Target, a bacterial DNA-binding protein with a helix-turn-helix domain: MSKKKNIGRNHYQSISKKLFSENKINKEFEARLNLLTLEELISLKLENSAKLVNGKLFGFPIWKTSNLIFKDSLIKFALSATKSHKEAANLLGLTLQELKIFIRKYKVNEQLE

Starting design, an 89-residue helical minibinder: MMSEEEIERRAEEILKKINEMSDDYDDLADASAELLKLNIKYAKAKIKEKYGGDNDEELKEIVARMILFLANIQPESFVEEVLDKVLSS

Predicted starting complex, target first:
Amino acid sequence: MSKKKNIGRNHYQSISKKLFSENKINKEFEARLNLLTLEELISLKLENSAKLVNGKLFGFPIWKTSNLIFKDSLIKFALSATKSHKEAANLLGLTLQELKIFIRKYKVNEQLE
Amino acid sequence: MMSEEEIERRAEEILKKINEMSDDYDDLADASAELLKLNIKYAKAKIKEKYGGDNDEELKEIVARMILFLANIQPESFVEEVLDKVLSS
């Protein structure tokens, strides 16, 4: 009897494990993160990032491109939290076909371990 | 040599175009690359005003900060595509 192949097996590792391995976060950071809402975290990161350029970008298209980062993050979260693309699609409230379209549309990097 | 006012006007024209476009990934990358190139030209102009000439070391620092800014607020794949477009033109 041949070994049954998993359809749509996810290849993303845990987001936290990746960031721990890169020495970008620790347990104290995760505890502090839980004190912030998602809105607060996004706004704070944007504020700190803007300091790099002293706000001197000629209307860099942040508004029009903002959806790129959020959709990329949502898809990567769903893939990391589930065992298949079908389960990830269900988590996001999408059909499997819609998820495949959005992965291509947003060019989400499905990097293998 | 382009004046600061002309650079700003060109940037506004690109922004108006992108706000009227669809959310197509490659179109957004094209426009973002155009805006990054304009910001580099702006940085060069400001350096010439400040020092009366070029300063490659300061320009590299400013460009590195622009790239880090992009990397902080956009997906890695998008930033890579934008930078490829800047370097290939």
């Amino acid at each position: 009897m041949s070994k049954k192949k998993n359809i749509g097996r996810n290849h993303y590792q845990s987001i936290s494990k990746k960031l721990f391995s890169e020495n970008k976060i620790n347990k104290e950071f995760e505890a502090r993160l839980n004190l912030l809402t998602l809105e607060e975290l996004i706004s704070l990161k944007l504020e700190n990032s803007a300091k790099l350029v002293n706000g001197k970008l000629f209307g860099f298209p942040i508004w029009k491109t903002s959806n790129l980062i959020f959709k990329d993050s949502l898809i990567k979260f769903a893939l990391s939290a589930t065992k298949s693309h079908k389960e990830a699609a269900n988590l996001l409230g999408l059909t499997l076909q819609e998820l495949k379209i959005f992965i291509r549309k947003y060019k989400v990097n499905e990097q293998l371990e | 040599m382009m004046s600061e006012e002309e650079i700003e006007r060109r940037a506004e024209e690109i922004l108006k175009k992108i706000n009227e476009m669809s959310d197509d990934y490659d179109d957004l990358a094209d426009a973002s690359a155009e805006l990054l190139k304009l910001n580099i030209k702006y940085a060069k102009a400001k350096i010439k005003e400040k020092y009366g000439g070029d300063n490659d070391e300061e320009l590299k620092e400013i460009v590195a900060r622009m790239i880090l800014f992009l990397a902080n607020i956009q997906p890695e794949s998008f930033v890579e595509e934008v930078l490829d477009k800047v370097l290939s033109s």

The site centered on a target loop carrying Leu57, Phe58, Gly59, Phe60 and Pro61. Helices on either side presented Ser49, Leu52, Lys64, Thr65 and Leu68, with Tyr106 and Lys107 at the edge. Nothing was measured in the lab: structures were computed, and each effect was judged from the modelled interface.

The first step changed the binder's glutamate 8 to lysine, glutamine 74 to asparagine and proline 75 to serine. Glu8 had rested on target Phe58, Gln74 had hydrogen-bonded to target Thr65, and Pro75 had lain against target Leu68, Ile69 and Asp72. Predicted affinity increased, making this the working design. Lys8 stayed on Phe58, the smaller loop residues only grazed the target, and binder Leu28 reached target Pro61. A less bulky loop may have let the helices settle.

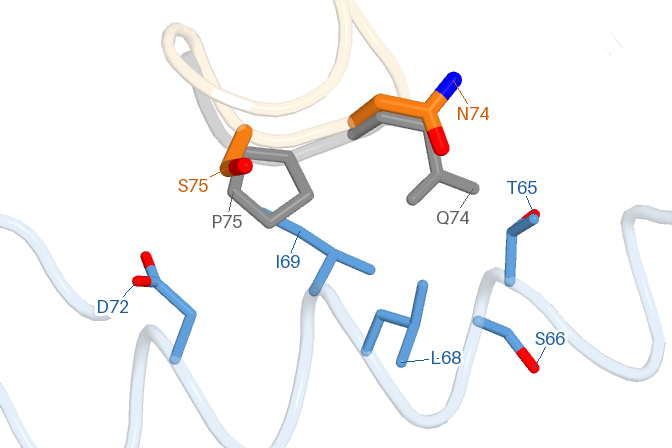
Proline 75 to serine and glutamine 74 to asparagine near target Thr65, Ile69 and Asp72, with old side chains gray, new ones orange and target residues blue. Only one of the repeated predictions is pictured each time, with dashes for its possible hydrogen bonds; the text counts only contacts that most of the models share.

Next came serine 22 to tyrosine, tyrosine 25 to tryptophan and leucine 36 to methionine. On the target, these had respectively brushed Lys64, covered Leu68, Tyr106 and Lys107, and touched Phe60. Predicted affinity was essentially unchanged, and the working design stayed. Trp25 and Met36 kept the same partners, suggesting room for similar chemistry, while Tyr22 found no lasting contact.

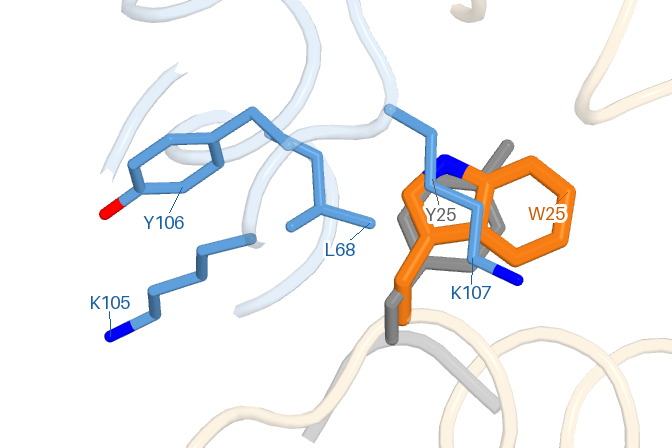
Tyrosine 25 to tryptophan beside target Leu68, Tyr106 and Lys107.

The third step combined leucine 15 to isoleucine, tyrosine 25 to lysine and phenylalanine 69 to histidine. Leu15 had covered target Gly59 to Pro61, Tyr25 the Tyr106 patch, and Phe69 target Ser49, Ala50, Val53, Leu57 and Ile62. Predicted affinity decreased. His69 hydrogen-bonded to Ser49 but left Ala50 and Ile62, while Ile15 and Lys25 made only glancing contact. The new bonds probably could not repay the lost nonpolar packing.

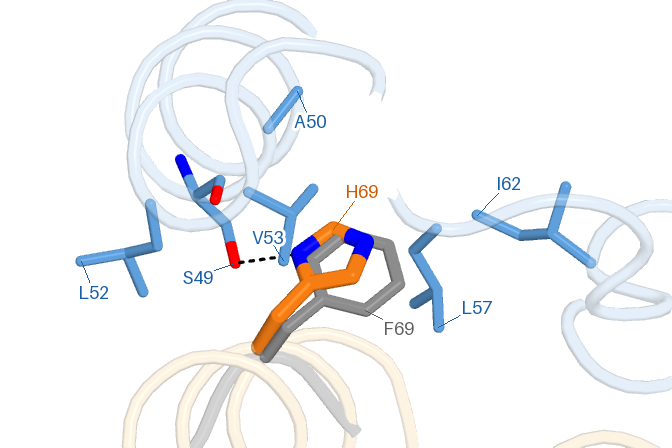
Phenylalanine 69 to histidine among target Ser49, Ala50, Val53, Leu57 and Ile62.

Alanine 11 to aspartate, arginine 65 to glutamine and serine 77 to glycine followed, at positions that had met target Phe58, Leu52 and, faintly, Lys107. Predicted affinity decreased sharply. Gln65 moved to target Val53, Gly77 grazed target Gln111, and Asp11 lost Phe58. Binder Lys8 and Leu15 also lost loop contacts, perhaps because a carboxylate was poorly suited to the face of a nonpolar ring.

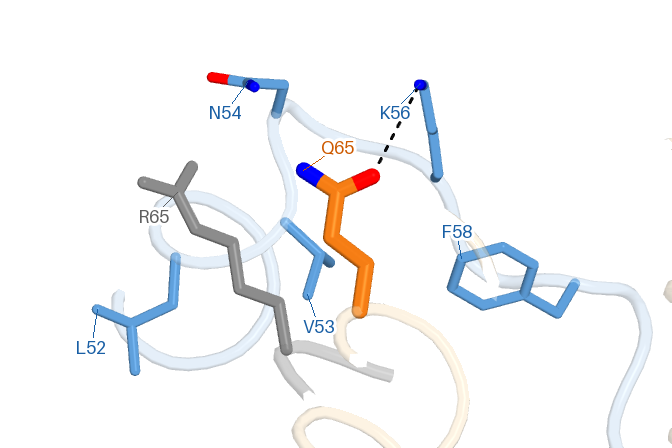
Arginine 65 to glutamine near target Leu52 and Val53.

The fifth step made isoleucine 18 to proline, tyrosine 42 to leucine and asparagine 74 to serine. Tyr42 had leaned on target Phe58, while Ile18 had skimmed target Pro61 and Lys64, and Asn74 target Thr65 and Ile69. The result was a decrease in predicted affinity. Leu42 kept Phe58 and Ser74 met Ile69, but binder Asn72 lost its hydrogen bond to target Ser49. Proline may have distorted the first helix.

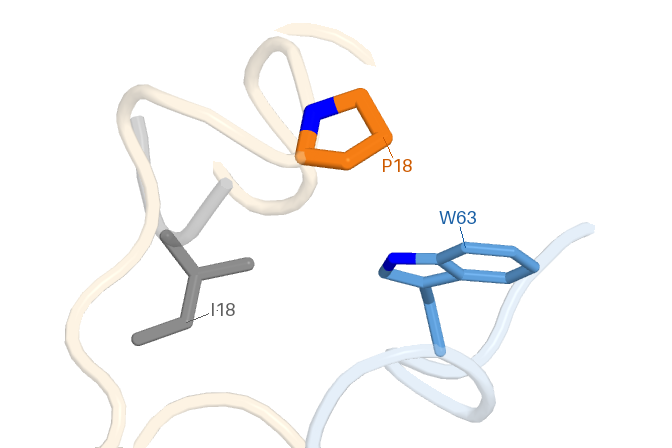
Isoleucine 18 to proline near target Trp63, with the old binder overlaid on the new pose.

Asparagine 19 to glutamine, aspartate 23 to serine and leucine 35 to lysine came together. Asn19 had brushed target Lys64, Asp23 had formed a salt bridge with it, and Leu35 had covered target Gly59 and Phe60. Predicted affinity decreased greatly. Gln19 and Ser23 held no stable contact, and Lys35 lay on the loop, where burying its charge was probably costly. Binder Lys8 and Ala11 slipped off target Phe58.

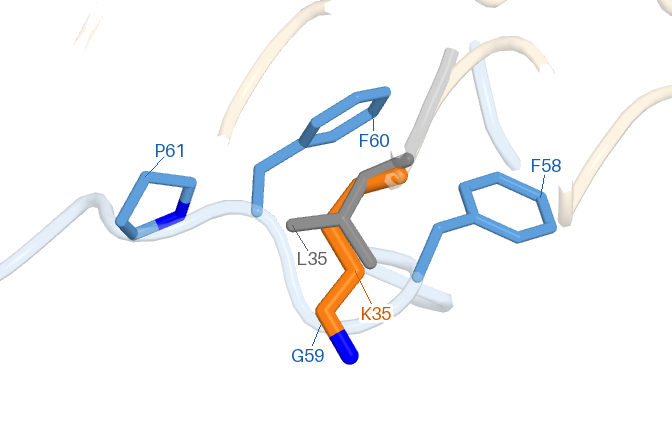
Leucine 35 to lysine against target Gly59 and Phe60.

The seventh step introduced isoleucine 18 to threonine, asparagine 19 to phenylalanine and serine 22 to glycine. All three had lightly touched target Lys64, and Ile18 also Pro61. Predicted affinity increased, and the working design took all three replacements. Thr18 settled on Pro61, Phe19 grazed target Trp63 and Lys64, and Gly22 remained marginal. The smaller threonine may have fitted better, though such modest contact changes explained little.

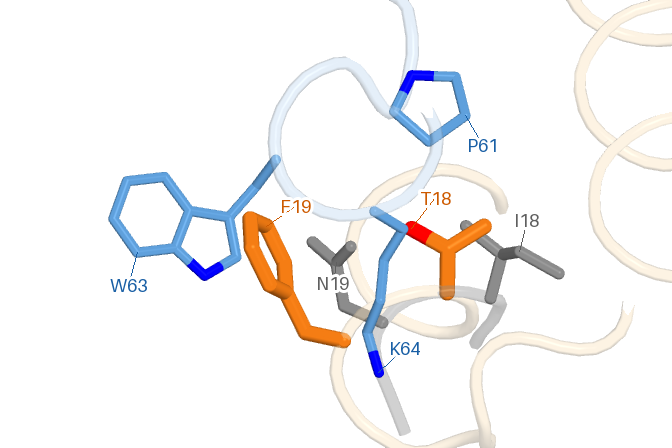
Isoleucine 18 to threonine and asparagine 19 to phenylalanine by target Pro61, Trp63 and Lys64.

Then came aspartate 23 to serine, serine 32 to leucine and tyrosine 42 to asparagine. Asp23 had paired with target Lys64, Ser32 had skimmed target Phe60, Pro61 and Thr65, and Tyr42 had met target Phe58. Predicted affinity decreased steeply, and the complex could not be modelled reliably. Crowding at 32, the missing charge or the lost ring could each have contributed.

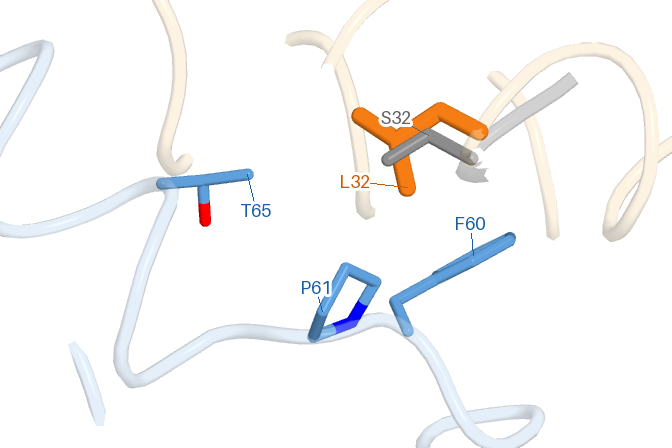
Serine 32 to leucine near target Phe60, Pro61 and Thr65.

The ninth step tried leucine 28 to glutamate, asparagine 39 to leucine and asparagine 74 to methionine. Leu28 had nestled among target Pro61, Lys64, Thr65 and Leu68. Asn39 had hydrogen-bonded to the target's Phe58 backbone, and Asn74 to its Thr65. There was a large decrease in predicted affinity, with no trustworthy placement of the binder. Putting a charge in a nonpolar spot while removing two hydrogen-bonding amides was a plausible cause.

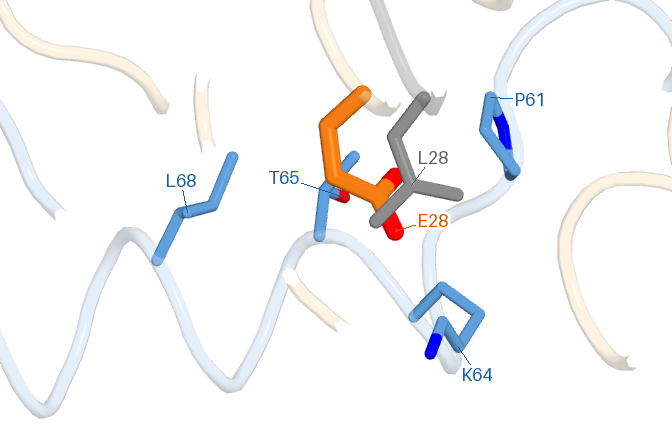
Leucine 28 to glutamate among target Pro61, Lys64, Thr65 and Leu68.

Leucine 28 to phenylalanine, leucine 35 to tryptophan and asparagine 39 to valine altered the second helix where it had met target Pro61, Phe60 and Phe58, respectively. Predicted affinity decreased markedly. Trp35 gained a hydrogen bond to the target's Leu57 backbone, but Val39 could not make the one to Phe58, and Phe28 lost Pro61. The added bulk may have displaced the first helix, where Lys8 and Ala11 left Phe58.

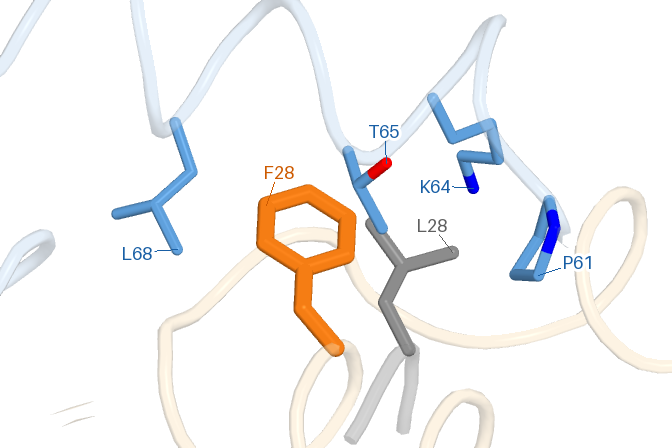
Leucine 28 to phenylalanine among target Pro61, Lys64, Thr65 and Leu68.

The eleventh step paired alanine 11 to methionine with threonine 18 to glutamate and asparagine 39 to isoleucine. Ala11 and Asn39 had both contacted target Phe58, and Thr18 target Pro61. Predicted affinity decreased substantially. Glu18 bonded to the target's Ile62 backbone, but Ile39 lacked the Phe58 hydrogen bond. Binder residues 7, 8 and 11 all lost that ring, suggesting little room at 11.

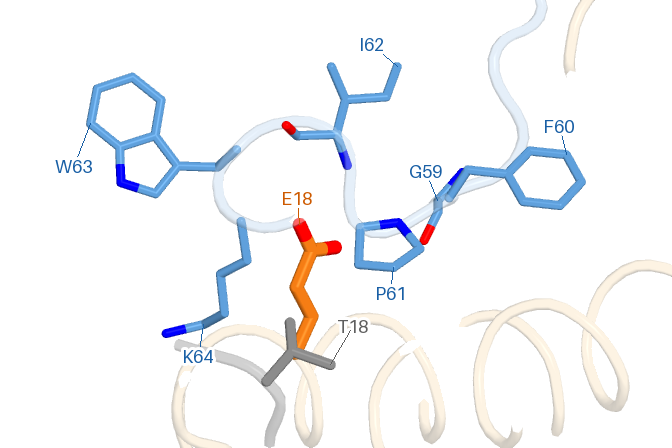
Threonine 18 to glutamate beside target Pro61 and Ile62.

Isoleucine 7 to aspartate, glycine 22 to tryptophan and leucine 35 to isoleucine were next. They had touched target Phe58, Lys64 (weakly) and Phe60, respectively. Predicted affinity showed a large decrease. Trp22 stayed peripheral and Ile35 met target Gly59 and Phe60, but Asp7 lost its contact. Stripping nonpolar cover from Phe58 was one likely cost.

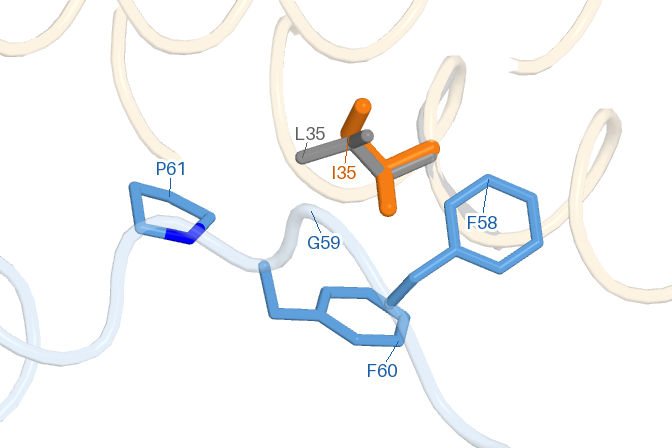
Leucine 35 to isoleucine against target Gly59 and Phe60.

The thirteenth step made tyrosine 25 to phenylalanine, leucine 35 to alanine and asparagine 55 to aspartate. Tyr25 had covered target Leu68, Tyr106 and Lys107, Leu35 had met target Phe60, and Asn55 had no regular partner. Predicted affinity increased, and this became the working design. Phe25 kept Tyr106 and Lys107, Ala35 touched both Gly59 and Phe60, and Asp55 stayed free. Binder Phe19 gained a backbone hydrogen bond to target Lys64. Alanine may have allowed a closer approach, although its effect was not isolated.

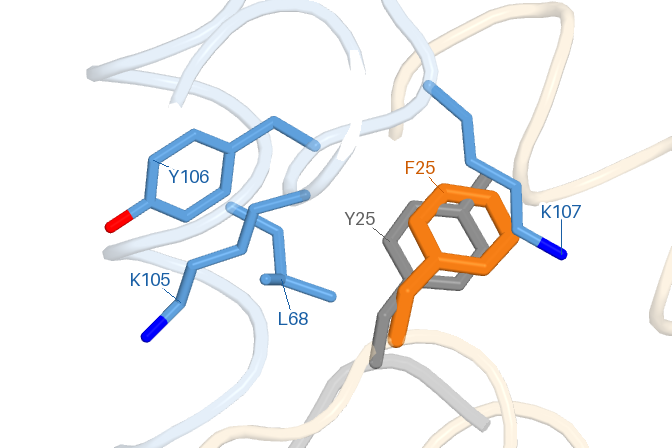
Tyrosine 25 to phenylalanine beside target Tyr106 and Lys107.

Phenylalanine 25 to aspartate, serine 32 to tryptophan and arginine 65 to tyrosine followed. Phe25 had rested on target Tyr106 and Lys107, Ser32 had grazed target Phe60, Pro61 and Thr65, and Arg65 had met target Leu52. Predicted affinity decreased heavily. Tyr65 kept Leu52, but Asp25 shifted to target Leu68. Trp32 packed extensively and bonded to Thr65, yet may have wedged the chains apart, since binder Thr18 and Phe19 lost backbone bonds to target Lys64.

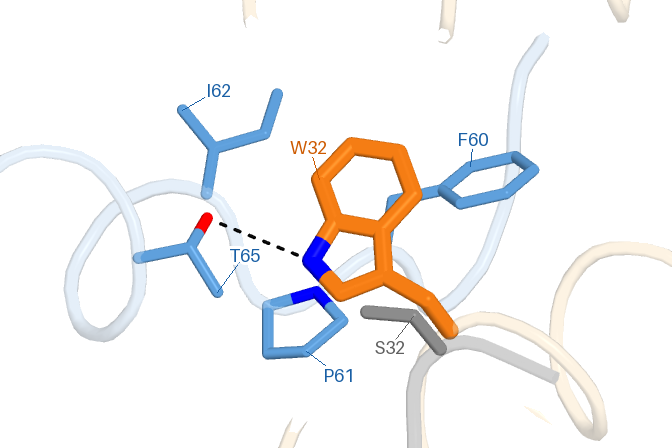
Serine 32 to tryptophan among target Phe60, Pro61, Ile62 and Thr65.

The fifteenth step used lysine 8 to glutamate, asparagine 39 to histidine and serine 75 to leucine. Lys8 had lain on target Phe58, Asn39 had bonded to its backbone, and Ser75 had touched target Asp72. A large decrease in predicted affinity resulted. Glu8 and His39 preserved those contacts and Leu75 added target Leu68 and Ile69, but binder Ile7 and Tyr42 left Phe58. The hydrogen bond alone was apparently not enough.

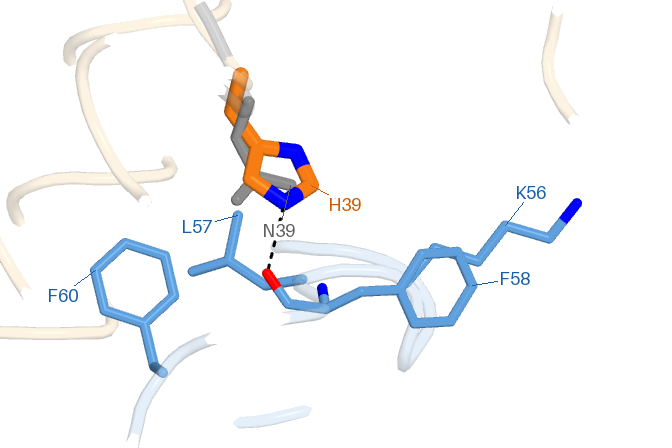
Asparagine 39 to histidine beside target Leu57 and Phe58.

Alanine 11 to valine, alanine 35 to glycine and glutamate 76 to tyrosine were tried together. Ala11 had met target Phe58, Ala35 target Gly59 and Phe60, and Glu76 nothing consistently. Predicted affinity decreased strongly. Val11 reached Gly59 as well, while binder Lys8 lost Phe58. Gly35 only skimmed the loop, and Tyr76 grazed target Glu113. Valine may have been too bulky, and glycine too small and flexible.

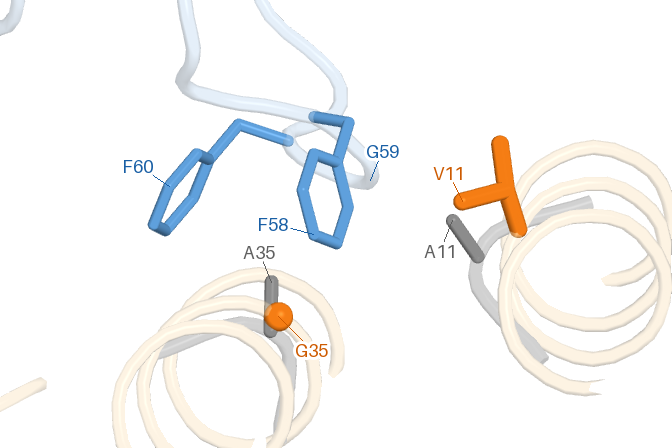
Alanine 35 to glycine and alanine 11 to valine around target Phe58, Gly59 and Phe60.

The seventeenth step brought isoleucine 7 to leucine, phenylalanine 25 to glutamine and asparagine 74 to isoleucine. Ile7 had touched target Phe58, Phe25 target Tyr106 and Lys107, and Asn74, faintly, target Thr65 and Ile69. Predicted affinity again decreased sharply. Leu7 kept Phe58 and Ile74 rested on Thr65, but Gln25 lost Tyr106, and binder Asp26 lost its salt bridge to Lys107. This edge probably needed an aromatic ring.

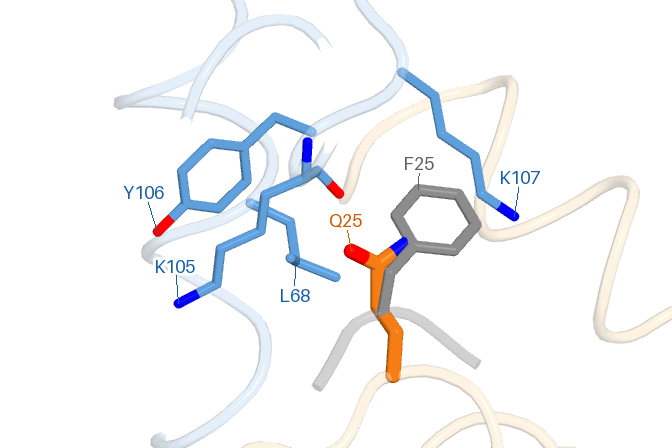
Phenylalanine 25 to glutamine near target Tyr106 and Lys107.

The best design carried the replacements from steps 1, 7 and 13, and had a confidently modelled interface and far higher predicted affinity than the start: MMSEEEIKRRAEEILKKTFEMGDDFDDLADASAEALKLNIKYAKAKIKEKYGGDDDEELKEIVARMILFLANINSESFVEEVLDKVLSS

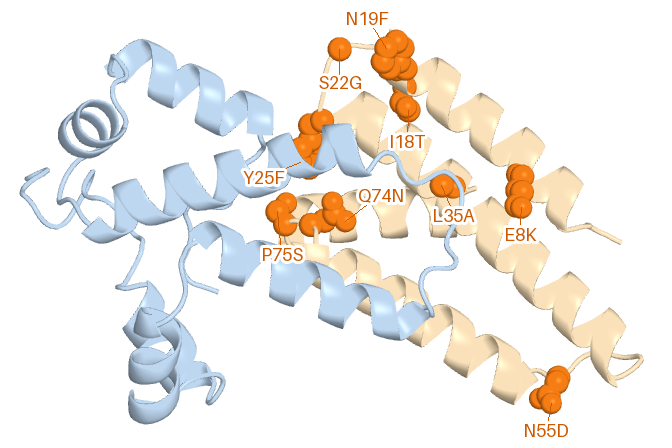
The final complex, with target pale blue, binder pale orange and changed side chains as orange spheres.

Since replacements always came in groups, individual preferences remained inferences. The predictions favored enclosing target Phe58 with binder Ile7, Lys8, Ala11 and Tyr42, with compact Asn39 bonded to its backbone. Along target Gly59 to Pro61 they favored Leu15, Thr18, Leu28 and small residues such as Ser32 and Ala35. Phe69 suited the largely nonpolar patch around target Val53 and Ile62, and an aromatic residue at 25 suited target Tyr106, with Asp26 pairing with target Lys107. The binder's short, polar Asn74 and Ser75 were also worth keeping. The predictions argued against bulk at 11 or 32, charge at 7, 11, 28 or 35, glycine at 35, losing Asp23 or Asn39, and adding contacts at the cost of the fit around the target's loop.